# A minibinder for a Sphingomonas MarR-type protein

Our target was an HTH marR-type domain-containing protein from an unclassified Sphingomonas.

Target sequence: MDATATEMIDVLVRLPRATVLQFVGTARPDPVDPAARRLEQASAMLAGRRARGAAFAGLRFVEPAWDMILALYVATAEGQRTNVLKLCAASGASTTTALRLIENFEARGYVERRPDPTDARSILIVMLPTLANALDGWLDSFGRGALPDLG

Starting minibinder: SERREALKDEIYKIMKAFFLILLSGETEEAAQEVYKEEAREFMKKYGVSFEEFKELQREVIEEALGGAPPEEIEMVIEVFDKLVDQMEKEDQ

In silico complex, binder last:
Amino acid sequence: MDATATEMIDVLVRLPRATVLQFVGTARPDPVDPAARRLEQASAMLAGRRARGAAFAGLRFVEPAWDMILALYVATAEGQRTNVLKLCAASGASTTTALRLIENFEARGYVERRPDPTDARSILIVMLPTLANALDGWLDSFGRGALPDLG
Amino acid sequence: SERREALKDEIYKIMKAFFLILLSGETEEAAQEVYKEEAREFMKKYGVSFEEFKELQREVIEEALGGAPPEEIEMVIEVFDKLVDQMEKEDQ
């Protein structure tokens, strides 16, 4: 297909996608393993979404859910625990909306609630393999393709 | 030098984040805002002028894009030169 000979990305001027991919794939200072590369990408995405302003970003139903899932992914990859309150705060939405989203994530098998062994009043939210694997694949494509159905 | 290479490693991370945001489907405006914030923090932290920052970026681009067609390297340089010029005008 002649139209696919050189994929382009728009940045005020059109850039060849292959050139952008070569740039971001540079081993500088050192090569990164796949998990580190995914974390870099997820962190960059979260930063970009925060730059748009959370309130404005919430025009799409998936914006609060996606912000929560990205925050959970980043925290998990960094070895940090996420409780219900922290995850709700990541949504940028009302607590009621965020709690409903957590229920939807549970119903889909994406997360589960677990008791916090260090605080009996705290409930941890743990990302399950179904969601983790889907996000890994999505990040491997640099966010091309459909988002997981977050409900 | 070791210092110059360390500065370029940090500049690469700033530029990489810009492209990763774009590749993920976010708006160019969001990517530019993240880039400009991080670039301004970098220049302030290390005492780097806009002109020095552009020079270091060009070196990073040329090193990362070894083997790419010269016209494509120049396209990438122009994108980032324009971003730095915009930041400089905004700060005046």

Every structure and every change in binding described here was predicted by computation, and none was confirmed by measurement.

## Helix 3 and the patch around the target's Phe23

We began with L65Y/K82M, which in this model appeared to leave the binder better at binding the target. On binder helix 3, Leu65 had rested against the target's Thr19, Gln22 and Phe23. Tyrosine kept that packing and added a hydrogen bond to the Thr19 backbone, although the binder's backbone bonds to Gln22 disappeared. On helix 4, Lys82 had only grazed the target's Val13, whereas methionine settled against its Leu12. Either change could have helped, and both went into the new incumbent.

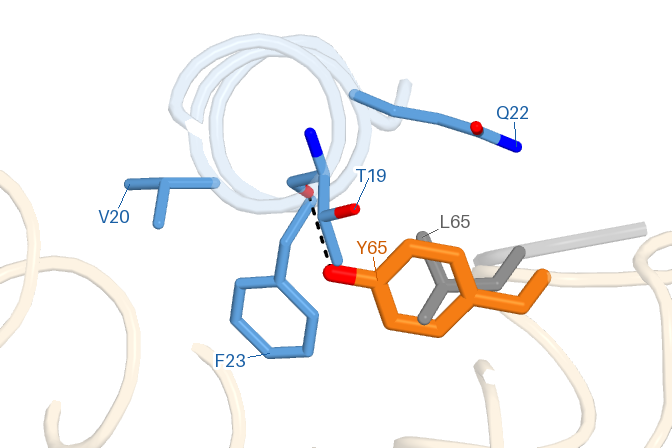
L65Y beside the target's Thr19, Val20, Gln22 and Phe23, with the old side chain gray, the new one orange and target residues blue. Only one of the repeated predictions is pictured each time, with dashes for its possible hydrogen bonds; some don't hold up in repeat predictions, and the text doesn't count them.

The second step, F18V/I61E/A64T, was likely a major setback. Position 18 had no steady target contact either way, Glu61 gave up isoleucine's faint touch on the target's Phe23, and Thr64 met its Phe23 and Thr26 just as alanine had. The binder's Tyr12 lost part of its grip. Those contacts explained little; perhaps shrinking one hydrophobic residue and charging another disturbed the binder's own core.

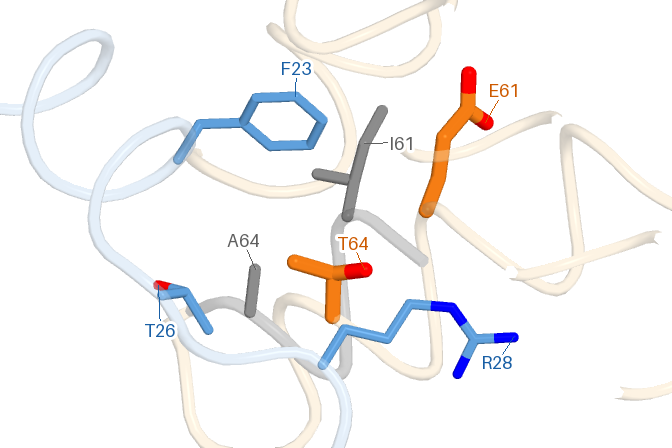
A64T and I61E near the target's Phe23, Thr26 and Arg28.

Predicted binding after E5D/Y65F was much weaker. Without the hydroxyl, binder residue 65 lost its hydrogen bond to the target's Thr19, and it also left Gln22. On helix 1, the shorter Asp5 no longer made glutamate's salt bridge to the target's Arg28. With both polar links removed together, we could not apportion the cost.

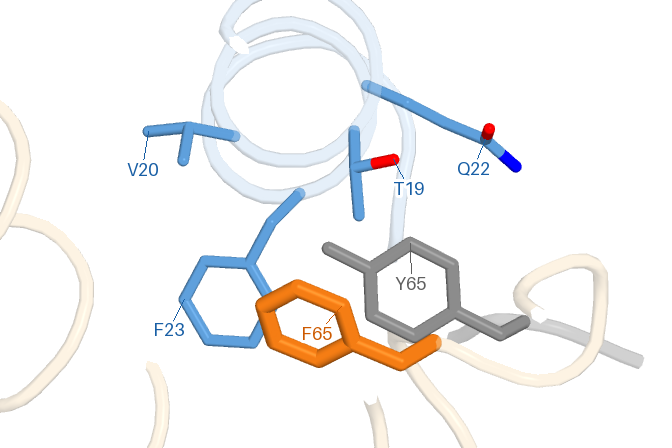
Y65F with the target's Thr19, Val20, Gln22 and Phe23.

## The hydrophobic face of helix 1

In the model, F19W/E78S seemed to make the binder far worse at binding. The binder's Phe19 had nestled among the target's Leu15, Val20, Phe23 and Val24. Tryptophan, though larger, lost Val24, and the binder's Tyr65 lost its hydrogen bond, suggesting that the bulkier ring shifted the fit. On helix 4, Ser78 also dropped the contact that glutamate had made with the target's Val13.

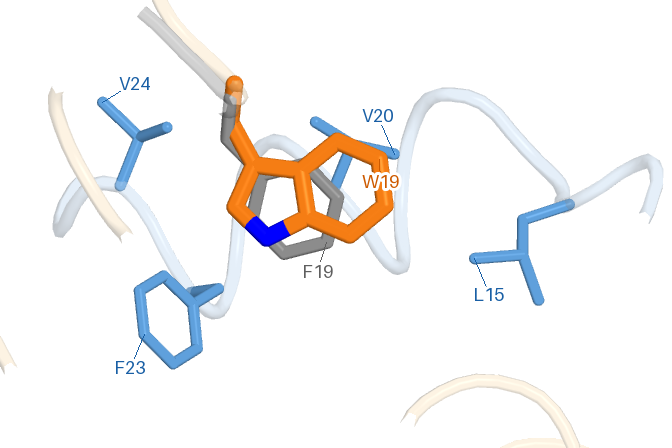
F19W among the target's Leu15, Val20, Phe23 and Val24.

A17Y/L23M/A30D was likely a large step backward. The variant could not be placed on the target with confidence, so we had only the old contacts to reason from. The binder's Leu23 had fitted against the target's Arg17, Val20, Leu21, Val24 and Phe142. Its Ala17 had brushed the target's Ala44, and its Ala30 had lain against Gly48 and Arg52. A big ring or a carboxylate may have been hard to accommodate in place of those alanines.

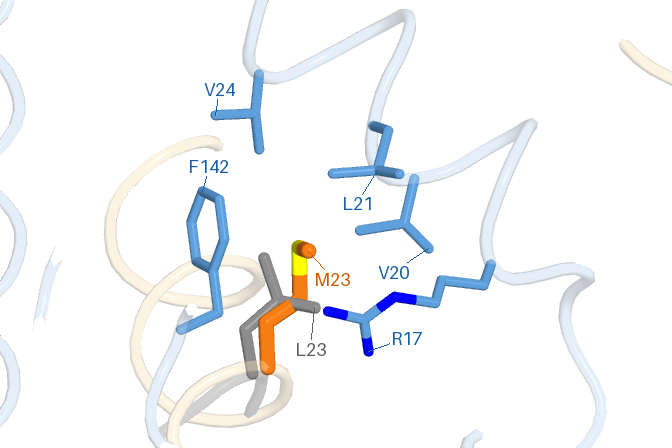
L23M with the target's Arg17, Val20, Leu21, Val24 and Phe142.

Computed binding after M15L/I21L/E26R fell sharply, again without a reliable pose. The binder's Met15 had touched the target's Phe23, and its Ile21 had covered Ala44 and Gly48. Glu26, in the loop after helix 1, had formed a salt bridge with the target's Arg52. Putting arginine there would be expected to turn attraction into repulsion, though the two leucines may also have mattered.

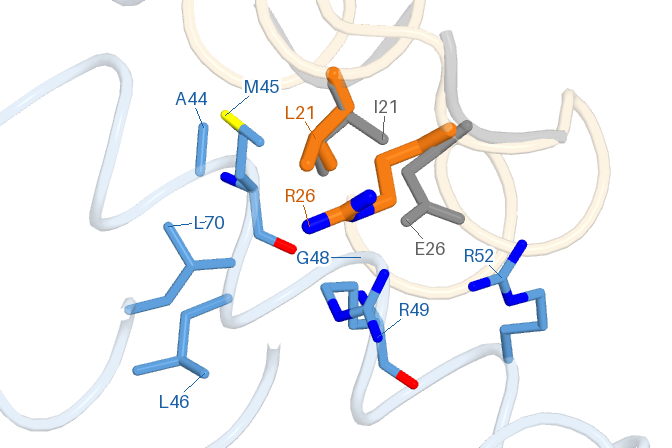
E26R and I21L, laid onto the earlier design's pose, near the target's Ala44, Met45, Gly48, Arg49 and Arg52.

M15G/F19Y/V34T appeared in the model to leave a much poorer binder, whose position on the target was uncertain. Glycine removed the side chain that had met the target's Phe23, and it also tends to loosen helices. Tyr19 brought a hydroxyl to a nonpolar patch, and Thr34 brought another where valine had rested on the target's Ala47. All three plausibly eroded hydrophobic packing.

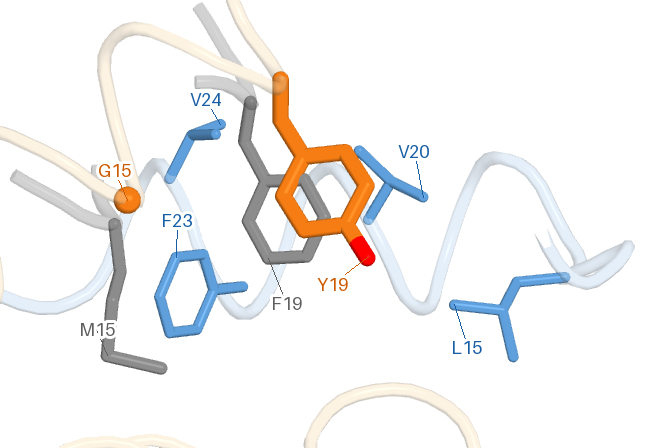
F19Y and M15G beside the target's Leu15, Val20, Phe23 and Val24.

## Polar links to the target's Arg28, Glu40 and Arg52

Next came E5D/K16Q/Y65L, likely a serious setback. The binder's Asp5 scarcely reached the target's Arg28. Gln16 stayed against the target's Val24 and bonded to its backbone, but gave up lysine's salt bridge to Glu40. Leu65 kept the packing of tyrosine without the bond to Thr19. Binder backbone bonds formed to the target's Gln22 and Thr26, apparently without making up for the losses.

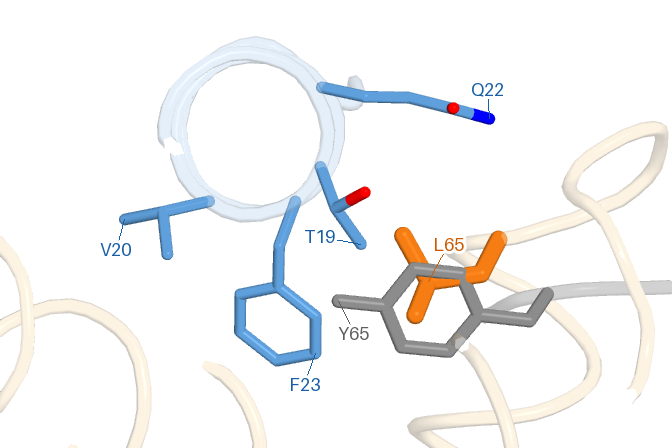
Y65L with the target's Thr19, Val20, Gln22 and Phe23.

Binding after D9S/I21L/E90L was predicted to be weaker. The binder's Asp9 had paired with the target's Arg28 and leaned on Pro29. Serine did neither, and the salt bridge from the binder's Glu5 vanished too. Leu21 still covered the target's Ala44 and Gly48, and position 90 made no steady contact before or after, so the loosening around Arg28 was the most visible explanation.

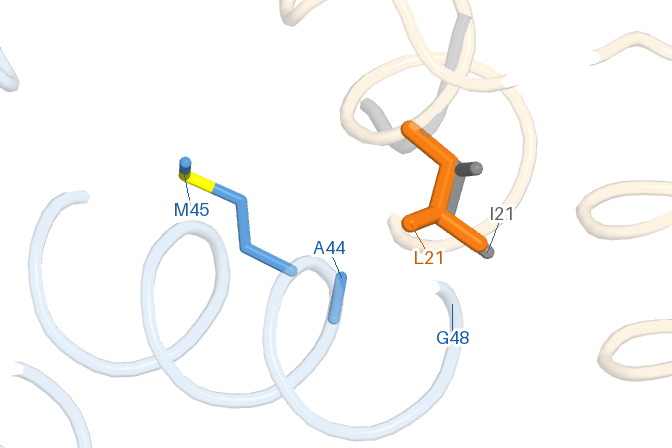
I21L against the target's Ala44, Met45 and Gly48.

In this model, E26D/V79L appeared to improve the binder's hold on the target. Asp26 preserved the salt bridge to the target's Arg52 while shedding glutamate's packing on that residue and on Gly48. On helix 4, Leu79 traded valine's contacts with the target's Val13 and Leu15 for one with Leu12, and the binder's Glu72 let go of Thr19. The contacts gave no clear reason for the gain, but both substitutions joined the incumbent.

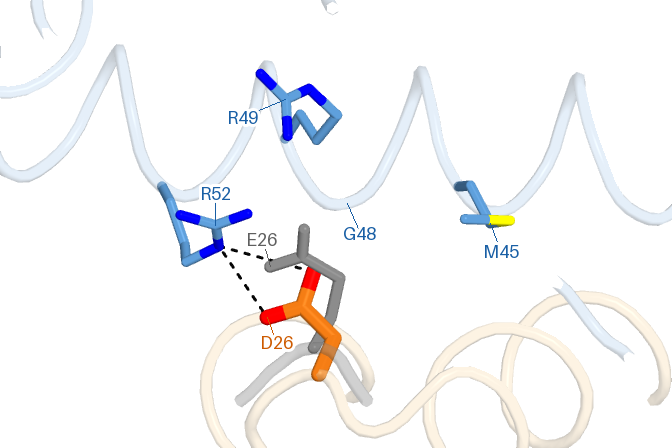
E26D near the target's Met45, Gly48, Arg49 and Arg52.

E5H/F19V/E63I was likely a substantial loss. The binder's Glu5 and Glu63 had each formed a salt bridge with the target's Arg28, and neither replacement held any steady contact. The smaller Val19 still touched the target's Val20, Phe23 and Val24, but no longer reached Leu15. Charge pairing and hydrophobic coverage had thus been reduced together.

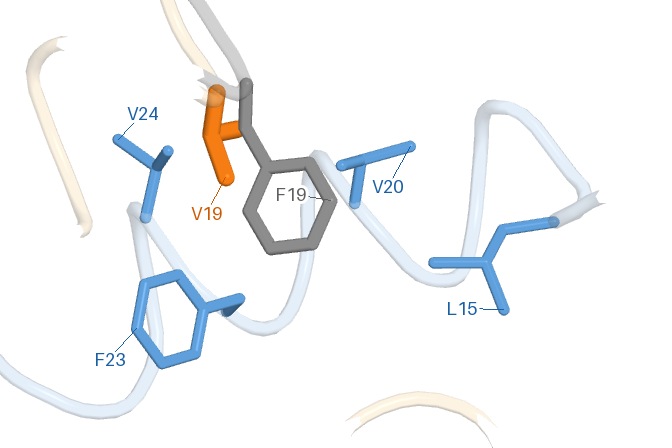
F19V among the target's Leu15, Val20, Phe23 and Val24.

Binding after D9N/A17E/I61V was computed to be stronger. The binder's Asn9 exchanged the salt bridge to the target's Arg28 for a hydrogen bond and stayed on Pro29. With Glu5 and Glu63 available to that arginine, another negative charge may have been unnecessary. Glu17 packed on the target's Ala44, which alanine had only brushed, while Val61, like isoleucine, hardly met Phe23. We could not single out a cause, and all three were carried forward in the incumbent.

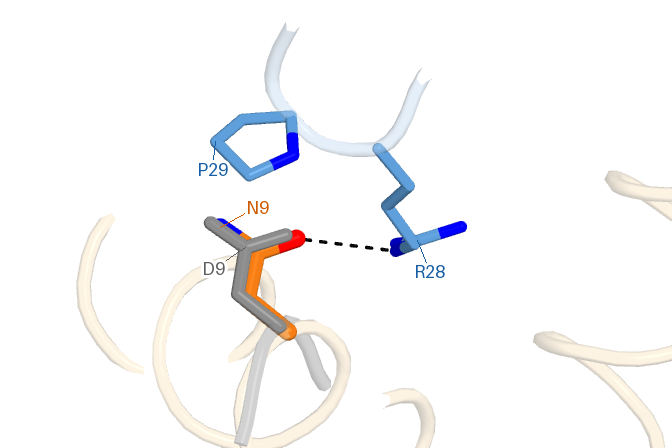
D9N beside the target's Arg28 and Pro29.

## Across the face of helices 1, 3 and 4

N9D/M15R/I21V appeared, in the prediction, to leave the binder far less able to bind. The restored Asp9 made no steady contact, although aspartate had paired with the target's Arg28 in earlier designs. Arg15 lost methionine's contact with the target's Phe23, Val21 kept Ala44 but lost Gly48, and the binder's Tyr12 slipped off Phe23 and Thr26. New contacts from helix 2 to the target's Ala55 and Phe56 suggested that the binder had shifted, perhaps because of the charge beside Phe23.

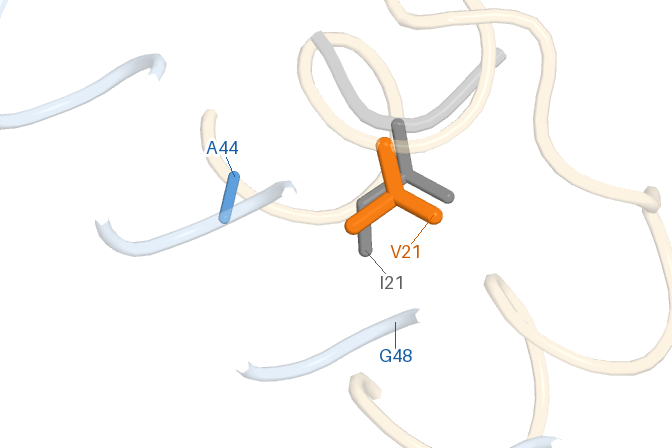
I21V against the target's Ala44 and Gly48.

E63Y/M82Y was likely a setback. The binder's Tyr63 packed on the target's Thr26 and Arg28 and bonded to the Ala27 backbone, at the price of the salt bridge to Arg28. Tyr82 abandoned methionine's contact, by then with the target's Val11, and bonded to Asp10, while the binder's Gln86 lost its own bond to that aspartate. The new hydrogen bonds apparently did not repay what they displaced.

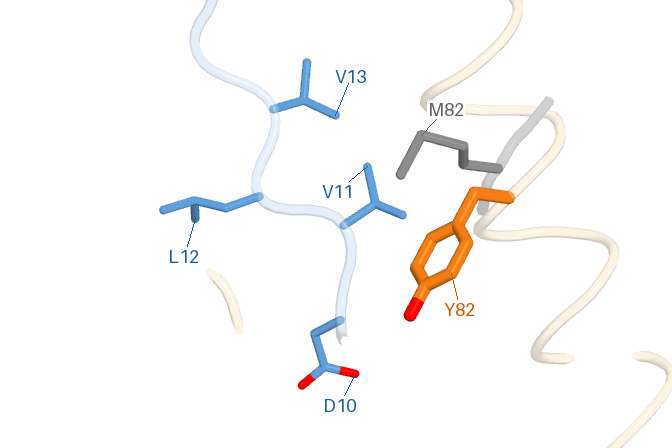
M82Y near the target's Asp10, Val11, Leu12 and Val13.

Modelled binding after L20K/A64E was far weaker, and no dependable pose emerged. The binder's Leu20 had been enclosed by the target's Val24, Glu40, Gln41, Ala44 and Phe142, and its Ala64 had sat against Phe23 and Thr26. Both substitutions put charges into closely packed sites, where shedding water would probably be costly, even with the target's Glu40 near the lysine.

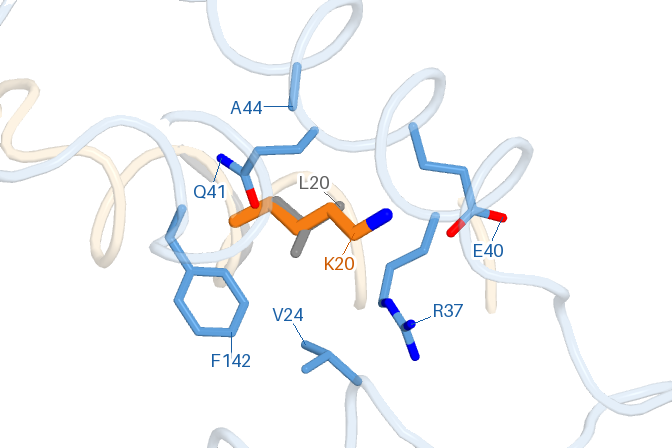
L20K, laid onto the earlier design's pose, among the target's Val24, Arg37, Glu40, Gln41, Ala44 and Phe142.

In the model, K36E/Y65W appeared to make binding much worse. Position 36, on helix 2, had no steady target contact with either charge. The binder's Trp65 still bonded to the target's Thr19 backbone but lost Gln22, and the binder's Phe19 came away from Val24. That hydrogen bond alone was therefore no guarantee. The larger ring may have fitted poorly, though an indirect effect of the charge reversal remained possible.

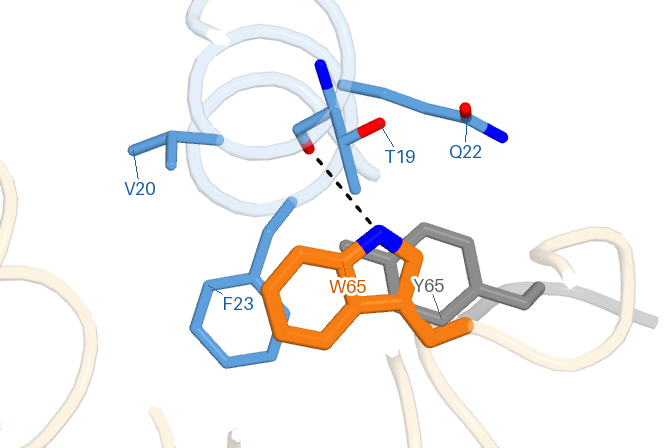
Y65W with the target's Thr19, Val20, Gln22 and Phe23.

## What this target wanted

The best design overall came from step twelve and carried D9N/A17E/E26D/I61V/L65Y/V79L/K82M. It was predicted to bind far better than the starting design, with a confidently modelled interface.

Final minibinder: SERREALKNEIYKIMKEFFLILLSGDTEEAAQEVYKEEAREFMKKYGVSFEEFKELQREVVEEAYGGAPPEEIEMVIELFDMLVDQMEKEDQ

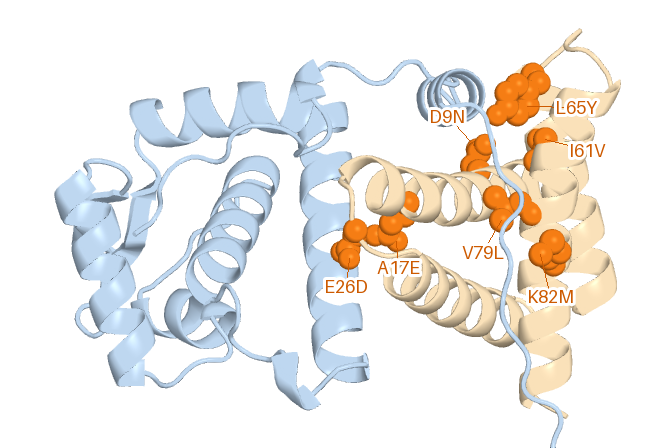
The whole final complex, with the target pale blue, the binder pale orange and side chains that differ from the start as orange spheres.

Because substitutions always came in groups, each preference was an inference. The predictions favored a hydrophobic center on binder helix 1: Met15 and Phe19 against the target's Phe23, Leu20 and Leu23 against its Val24 and Phe142, and Ile21 over its Ala44 and Gly48. The binder's Tyr12 accompanied these, bonding to the target's backbone, though it was never varied.

On helix 3, they favored a small Ala64 and a tyrosine at 65, the only residue tried there that both bonded to the target's Thr19 and packed on Gln22. On helix 4, nonpolar Leu79 and Met82 suited the target's stretch from Val11 to Val13.

Around that center, the predictions favored binder glutamates at 5 and 63 and an asparagine at 9 for the target's Arg28, a lysine at 16 for its Glu40, and an aspartate at 26 for its Arg52. They counseled against removing those salt bridges, resizing or hydroxylating the ring at 19, replacing the tyrosine at 65, and putting charges at the packed binder positions 15, 20 and 64.